# Nanobody variants against the methyltransferase RsmD

The nanobody covered a mostly helical surface of RsmD, the 16S rRNA (guanine(966)-N(2))-methyltransferase of Alicyclobacillus. One helix supplied most of the site, with arginines at one end, alanines and a lysine along the middle, and a glutamate at the other end. Nearby prolines and a histidine completed the patch.

Target sequence: MRVIAGKWKGHSLQAPKGRDTRPTTDRVKESMFNLLPHQLEGDIVVDLFAGSGALGIEALSRGAKRAVFVDADRRAFNVVRENLTKLDALAQATVWSLDWRRAVAKLSAEVPDVDWVFLDPPYDKALWEPVAMALAEHVQIHGGIVCETPKHHTLPPDMGGFVQVKYKVYGDIAVSVYQPQN

Starting nanobody: EVQLVESGGGVVQPGGSLRLSCAASGFILSDTMNQWYRQAAGIERELIASISDNGRTNYVDSVKGRFTISRDNSENTMYLQMNSLRAEDTGLYYCTALRPGSPSDEYGLTRYWGQGTLVTVSS

Co-folded model of the target and the binder:
């Protein structure tokens, strides 16, 4: 996995060891960021199922002010910190080894203004809807939520007042962008 | 069983101070994320201050430097110290606690609200 654009373009990122980690391909990552309606300069982003941290690190490379990285797996937590250290980016980051429920609660108290949340949870647990509903209820999200799903997994057009504004298929996966109606 | 009770509201002149209290019963407040909201007439509730389970605090810009959130774990109570009060601070102040839910709750989060305490800043 490589950083695609911005200040760290071309840098390689390490992935957590093990079978439960699926890295987002460079093409899918590029396409995800092309779907966003504005530049990330000054934004606060959350990579809620971070894995290697590829999405949050790409956002920082493209000008995001801060990124919060969450992964319940301690090995993913360590890999995210290692990747950030190599890029000299720890000062722009907050990294939590937390279950998503605890992370959403902690976001509500510690990061009251979020611009974008990236949701790439494990496919077999079908967490997109429950997590998006909790985010919508408890976290102030000004930009939106970006979901990666299997190609045929249908998400609702509205999740907690966030409305699907973009949907694109890239091989066997789909990317959906949800934004607040206000 | 689960209860949050605010107190300490009242009438104060601009530049004055008030200390709001939020007493919790039925759960341990420091196991939750705690927040103060306020609601001015004709406006939706707005988050103004937060304290996390580990004590980290955050404030909206309009209250930074004037308001301080704190928690006394021995009394199971959180506080909002409000200094340099302004007319625009007038409103109903609510405390909240956001609890991680039981394992059987699909969404896993419950926010509890107090009844509110009125703060009036008038010259």
């Amino acid at each position: 996995m490589r950083v695609i654009a911005g200040k760290w373009k071309g840098h390689s990122l390490q992935a957590p060891k093990g079978r439960d980690t699926r890295p987002t391909t460079d093409r899918v990552k590029e396409s995800m960021f092309n779907l966003l309606p504005h530049q990330l300069e000054g934004d606060i982003v959350v990579d809620l199922f971070a894995g290697s941290g590829a999405l949050g690190i790409e956002a920082l490379s493209r000008g995001a002010k801060r990124a919060v990285f969450v992964d319940a797996d301690r090995r993913a937590f360590n890999v995210v910190r290692e990747n950030l250290t190599k890029l000299d980016a720890l000062a722009q980051a907050t990294v939590w080894s937390l279950d998503w429920r605890r992370a959403v609660a902690k976001l509500s108290a510690e990061v009251p203004d979020v611009d974008w949340v990236f949701l790439d949870p494990p496919y077999d647990k079908a967490l997109w809807e429950p997590v998006a509903m909790a985010l919508a209820e408890h976290v102030q999200i000004h930009g939106g939520i970006v979901c990666e799903t299997p190609k045929h997994h249908t998400l609702p057009p509205d999740m907690g007042g966030f409305v699907q504004v973009k949907y694109k298929v890239y091989g066997d996966i789909a990317v959906s962008v949800y934004q607040p109606q206000n | 069983e689960v209860q949050l009770v605010e107190s300490g509201g009242g009438v104060v002149q601009p530049g004055g101070s008030l200390r709001l209290s939020c007493a919790a019963s039925g759960f341990i407040l420091s196991d939750t994320m705690n927040q103060w909201y306020r609601q001015a007439a004709g406006i939706e509730r707005e988050l103004i201050a937060s304290i996390s389970d580990n004590g980290r605090t955050n404030y909206v810009d309009s209250v930074k430097g004037r308001f301080t959130i704190s928690r006394d774990n021995s009394e199971n109570t959180m506080y909002l110290q409000m200094n340099s009060l302004r007319a625009e601070d007038t409103g109903l102040y609510y405390c909240t606690a956001l609890r991680p839910g039981s394992p059987s709750d699909e969404y896993g989060l419950t926010r509890y609200w107090g009844q509110g305490t009125l703060v009036t800043v008038s010259s």

The structures and effects on binding described here came from a prediction model, so they are plausible estimates rather than measurements. Residues are numbered sequentially along each chain, not by an antibody scheme. Each variant was built on and compared with the reference, the best design up to that point.

## L98Y

Binder L98, in CDR3, rested against target A105 and H138. With tyrosine in its place, the design ranked far worse. No reliable pose emerged, so new contacts could not be assigned. The space beside the helix may have fitted leucine but not a longer, rigid ring.

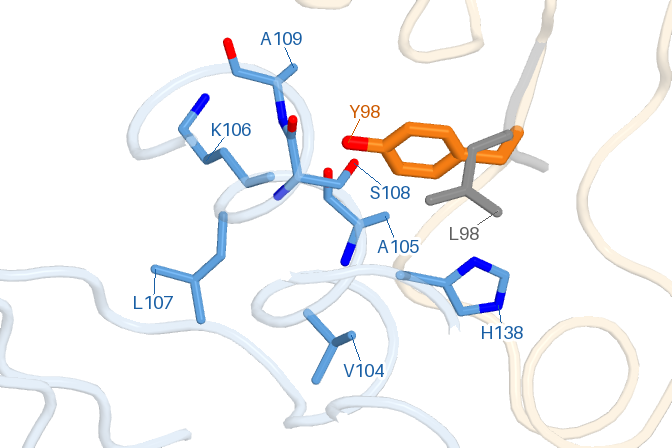
L98Y is overlaid on the reference pose near target A105, S108 and H138, with the old side chain gray, the new one orange and target residues blue. Dashes in these pictures mark polar contacts in a single prediction; some don't hold up in repeat predictions, and the text doesn't count them.

## P100V

Valine replaced CDR3 P100, which lay against target R102. The mutation was predicted to be beneficial, and this variant became the reference. V100 touched both target R101 and R102, although binder D53 lost its salt bridge to R102. The branched side chain, or a backbone freed from the proline ring, probably fitted the arginines' nonpolar stems better.

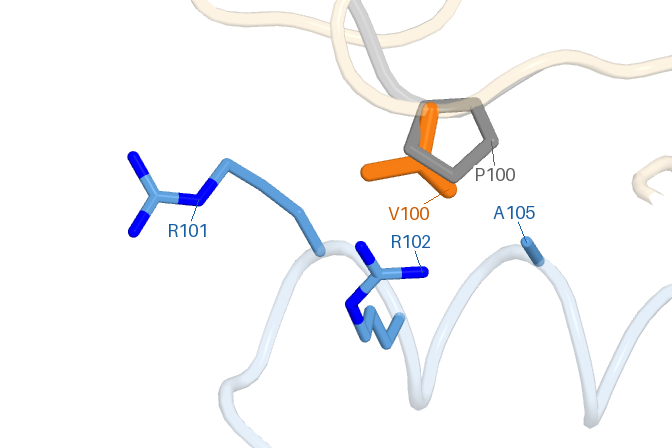
P100V is shown with target R101, R102 and A105.

## I51V and Y107E

This variant shortened CDR2 I51, which grazed target A109, and put glutamate at CDR3 Y107, which now only brushed target R101. It was predicted to bind far worse and had no dependable pose. Such light contacts did not explain the loss, and the effects of the two mutations could not be separated.

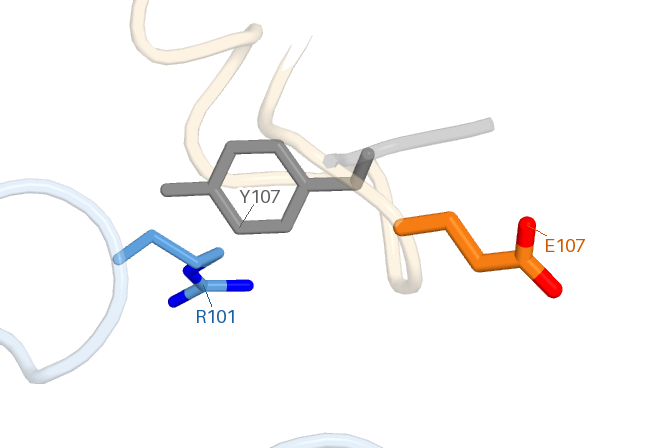
Y107E is superimposed on the reference pose beside target R101.

## S102P

CDR3 S102, which had no lasting contact with the target, was changed to proline. The modelled interaction got stronger, and the mutation was carried forward. The backbones of binder P102, G101 and D105 all gained hydrogen bonds to target R101, and binder Y107 settled back against target P130. Proline likely held the loop in a shape that turned its carbonyls toward the arginine.

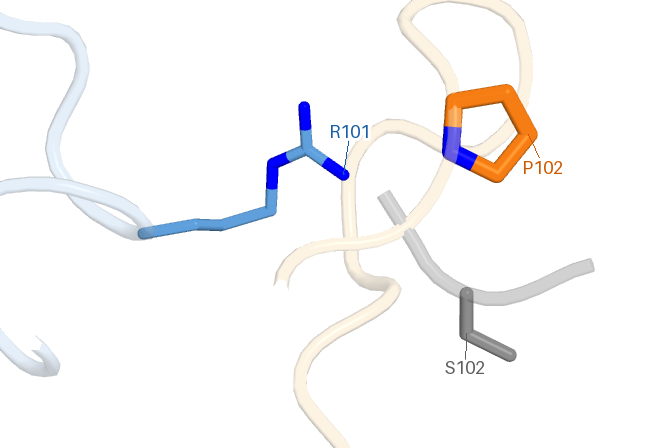
S102P is shown near target R101, with the previous binder overlaid on the new pose.

## D53Y

In CDR2, D53 formed a salt bridge with target K106 while sitting near the like charge of target E110. Replacing it with tyrosine was predicted to be strongly deleterious. The binder could not be placed with confidence. Losing the attraction to lysine and adding bulk presumably outweighed any relief from repulsion.

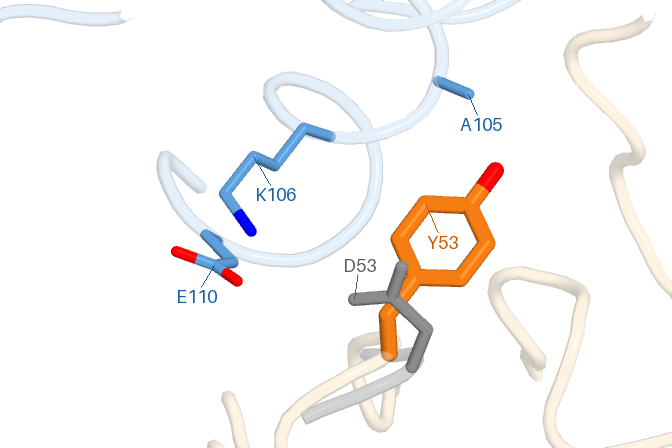
D53Y is laid over the reference pose with target A105, K106 and E110.

## S52N and G108Q

Asparagine replaced CDR2 S52, which touched and hydrogen-bonded to target E110, and glutamine replaced CDR3 G108, whose backbone bonded to target R101. The pair ranked far worse than the reference.

N52 kept a hydrogen bond to E110, but Q108 only skimmed R101. The salt bridge from binder D53 to target K106 also disappeared, despite gains elsewhere, such as binder L47 against target P112. Either enlarged residue could have shifted the fit.

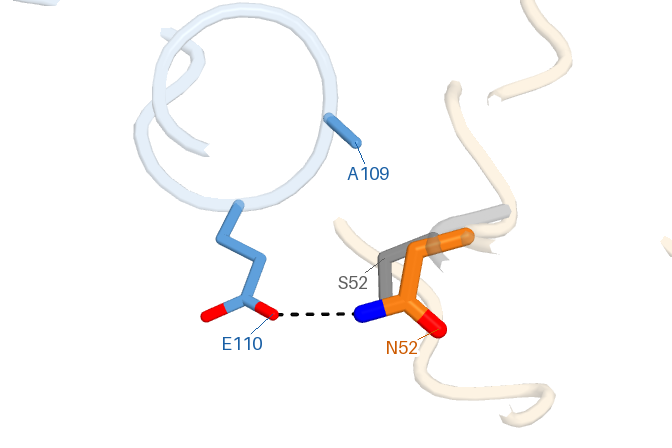
S52N is shown beside target A109 and E110.

## G108Y

Binder G108, with its backbone hydrogen bond to target R101, was changed to tyrosine. The modelled interaction got much weaker. Y108 lay against target W100 and R101, but its backbone no longer bonded to R101, nor did those of binder G101 and D105. The loop probably needed glycine's small size or backbone freedom to wrap around the arginine.

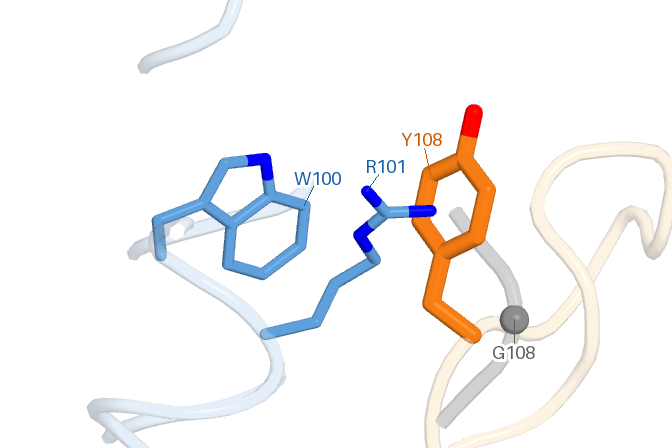
G108Y is drawn with target W100 and R101.

## S50G and Y107N

Two binder residues were made smaller: CDR2 S50, which sat against target A109, and CDR3 Y107, which leaned on target P130. The variant was predicted to bind worse.

G50 hardly reached A109, and N107 had no persistent contact. Binder D53 lost its salt bridge to target K106, and binder N58 its hydrogen bond to the A109 backbone. New packing by binder Q35 and L47 apparently did not compensate, though neither mutation could be singled out.

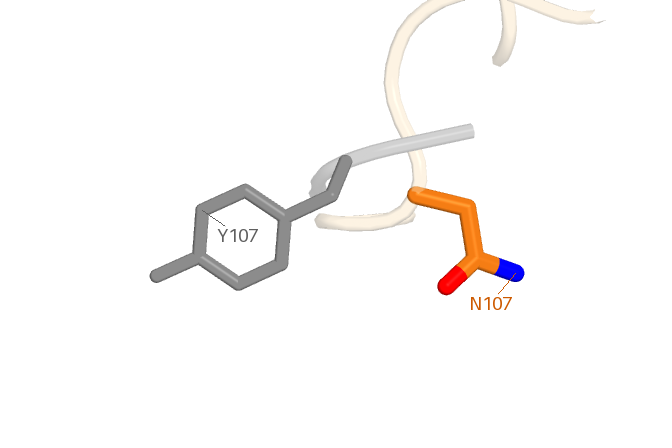
Y107N is shown with the previous binder overlaid on the new pose and no target residue close enough to draw.

## G108D

Aspartate was placed at binder G108, where the backbone bonded to target R101. This was predicted to be highly deleterious, and no trustworthy pose resulted. An acid might seem a natural partner for arginine, but the outcome, like those with tyrosine and the glutamine-containing pair, suggested that the loop tolerated a side chain here poorly.

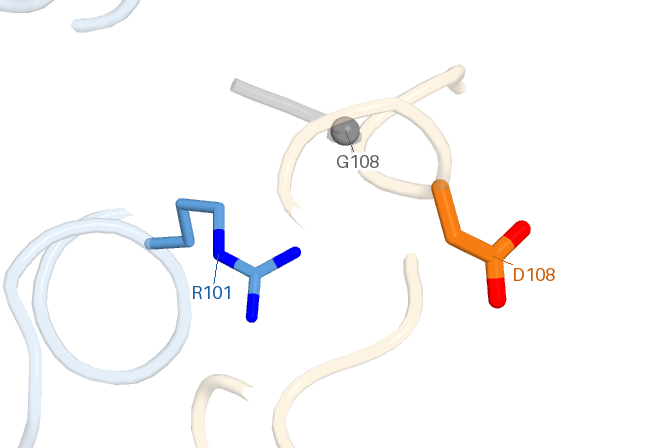
G108D is superimposed on the reference pose next to target R101.

## N54E and R56I

Both mutated CDR2 residues engaged target E110: N54 through a hydrogen bond, and R56 through packing and a salt bridge. The double variant ranked better and became the reference.

E54 formed a salt bridge with target K106, despite lying near the negative E110, while I56 kept the packing against E110. Pairing with the lysine and covering the glutamate's stem may together have outweighed the lost polar contacts. Neither mutation was tested alone.

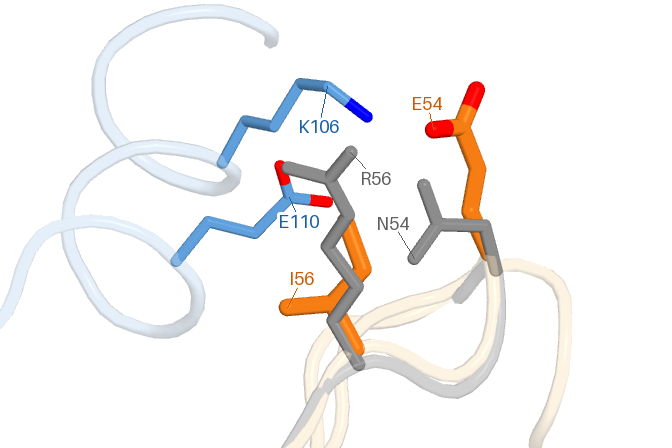
N54E and R56I are shown with target K106 and E110.

## S50D

Binder S50, in contact with target A109, became aspartate. The design was predicted to bind far worse, and its placement on the target was uncertain. A carboxylate pressed against an alanine methyl would probably shed water without gaining a charged partner.

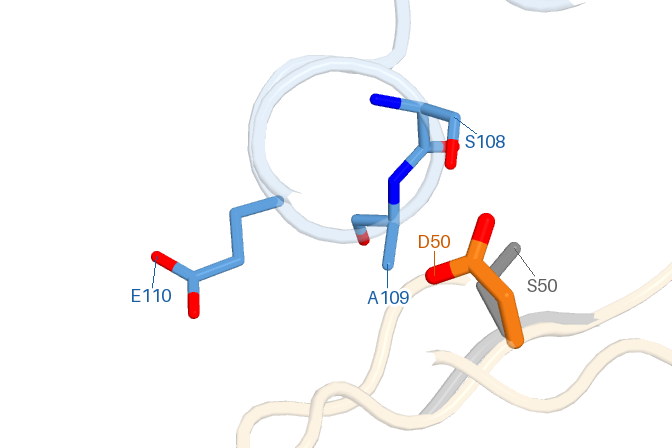
S50D is overlaid on the reference pose near target S108, A109 and E110.

## P102W

Tryptophan replaced binder P102, whose backbone hydrogen-bonded to target R101. The modelled interaction weakened. W102 found no stable contact, and the backbones of binder G101, D105 and G108 also let go of R101, although binder L109 now touched it. As with the earlier serine, this suggested that proline's value lay in shaping the loop.

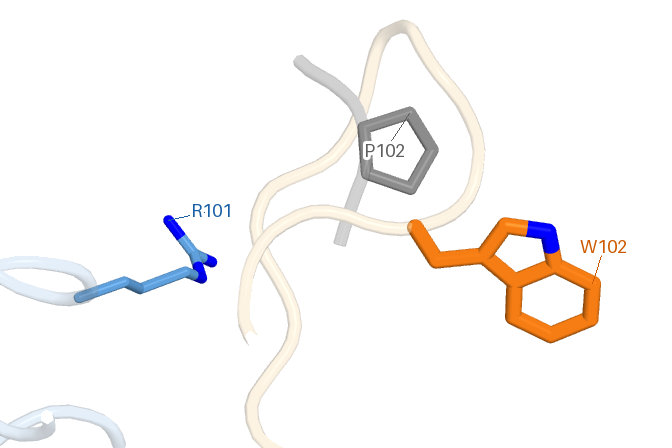
P102W is drawn beside target R101.

## Q35M

Q35, in CDR1, hydrogen-bonded to both the side chain and the backbone of target S108. Methionine at this position was predicted to be deleterious. M35 packed against target S108 and A109, and binder L109 gained contact with target R101, but the bonds to S108 were gone. Similar length apparently could not substitute for the amide's polar groups.

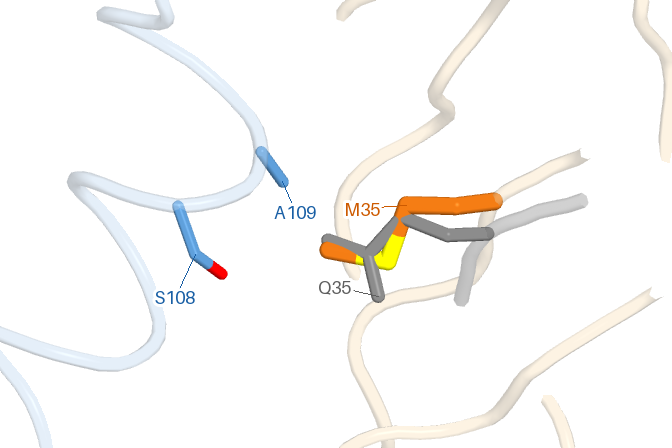
Q35M is shown with target S108 and A109.

## Q35Y and I56V

Binder Q35, the hydrogen-bond partner of target S108, became tyrosine, while binder I56, resting on target E110, became valine. The combination ranked worse.

Y35 bonded to the S108 side chain and touched target A109 but missed the S108 backbone, while V56 still met E110. In CDR3, G101, P102 and G108 lost their backbone bonds to target R101. The larger ring may have displaced that loop, though a contribution from valine could not be excluded.

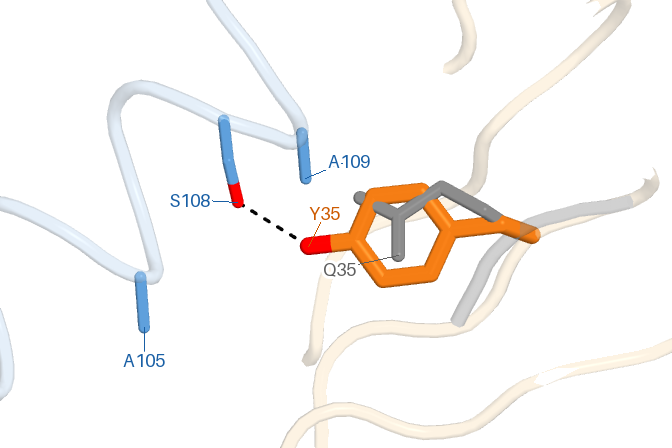
Q35Y is drawn among target A105, S108 and A109.

## I51T and Y107W

Threonine replaced binder I51, in marginal contact with target A109, and tryptophan replaced binder Y107, which lay on target P130. Predicted binding got worse. T51 remained marginal, W107 held no consistent contact, and binder G101 and G108 lost their bonds to target R101. The indole may have fitted poorly, or threonine may have weakened the support beneath CDR2.

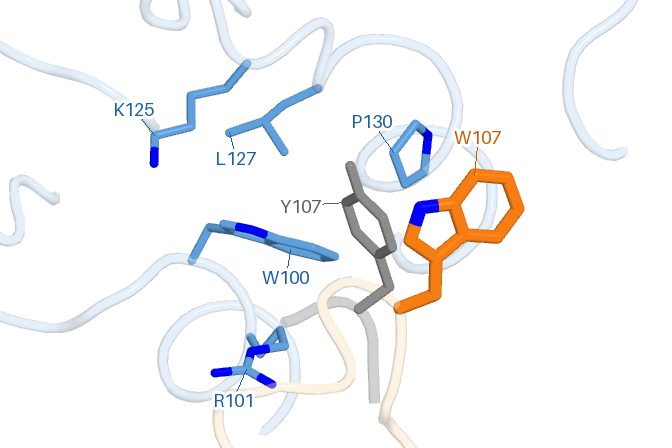
Y107W is shown with target W100, R101, K125, L127 and P130.

## M33W

CDR1 M33, which spread across target A105, K106 and A109, was enlarged to tryptophan. The variant ranked worse than the reference. W33 kept those neighbours and also reached target R102, so the contacts alone did not account for the result. Flexible methionine may simply have followed the helix surface more comfortably.

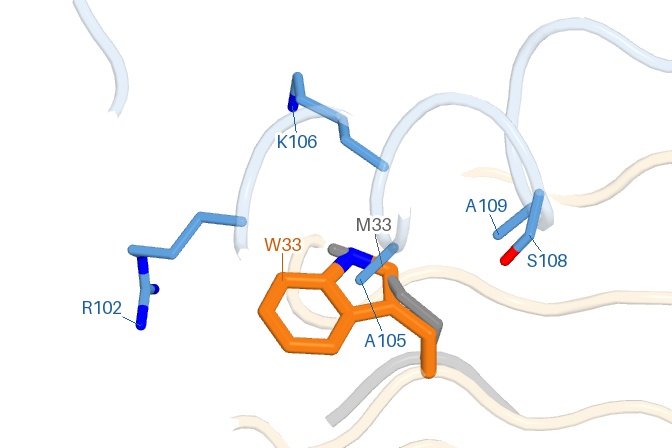
M33W is drawn with target R102, A105, K106, S108 and A109.

## S52N

Binder S52, which touched and hydrogen-bonded to target E110, was changed to asparagine on its own. The modelled interaction became much weaker. N52 preserved both kinds of contact, but binder I56 came away from E110 and binder N58 from target P112. The extra bulk likely pushed neighbouring CDR2 residues off the surface, and it may also have hurt the earlier pairing with G108Q.

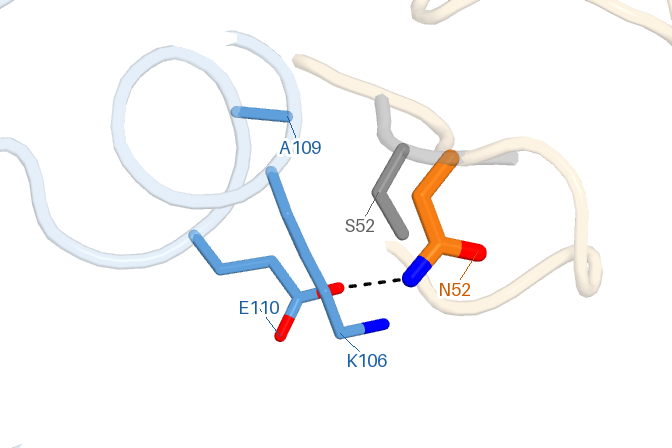
S52N is shown near target K106, A109 and E110.

## The design with N54E, R56I, P100V and S102P

The best design overall carried these four mutations. It ranked far better than the start, and its interface was predicted with confidence.

Final nanobody: EVQLVESGGGVVQPGGSLRLSCAASGFILSDTMNQWYRQAAGIERELIASISDEGITNYVDSVKGRFTISRDNSENTMYLQMNSLRAEDTGLYYCTALRVGPPSDEYGLTRYWGQGTLVTVSS

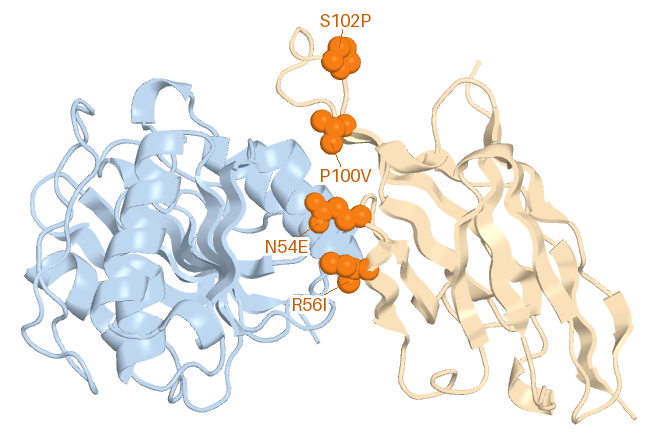
The whole final complex is shown with the target pale blue, the binder pale orange and the side chains that differ from the start as orange spheres.

## What the predictions favored

At the arginine end of the helix, the predictions favored a CDR3 that offered target R101 the backbones of binder residues 101, 102, 105 and 108. That arrangement went with proline at 102 and glycine at 108, while valine at 100 packed against the arginines. Binder L98, Y107 and L109 covered the adjacent target surface at V104, A105, P130 and H138. Every variant that replaced Y107 ranked lower, though always with a second mutation present.

Along the middle, the preferred binder residues were a flexible methionine at 33, a hydrogen-bonding glutamine at 35 for target S108, and a small, uncharged serine at 50 against target A109. At the far end, the best design paired acids at 53 and 54 with target K106 and set a compact serine at 52 and a nonpolar isoleucine at 56 against target E110. The choices at 54 and 56 were supported only as a pair.

The predictions argued against aromatic replacements at binder positions 33, 53, 98, 102 and 108, aspartate at 50 or 108, methionine at 35 and asparagine at 52. Added packing did not pay in the variants that gave up hydrogen bonds to target R101 or S108.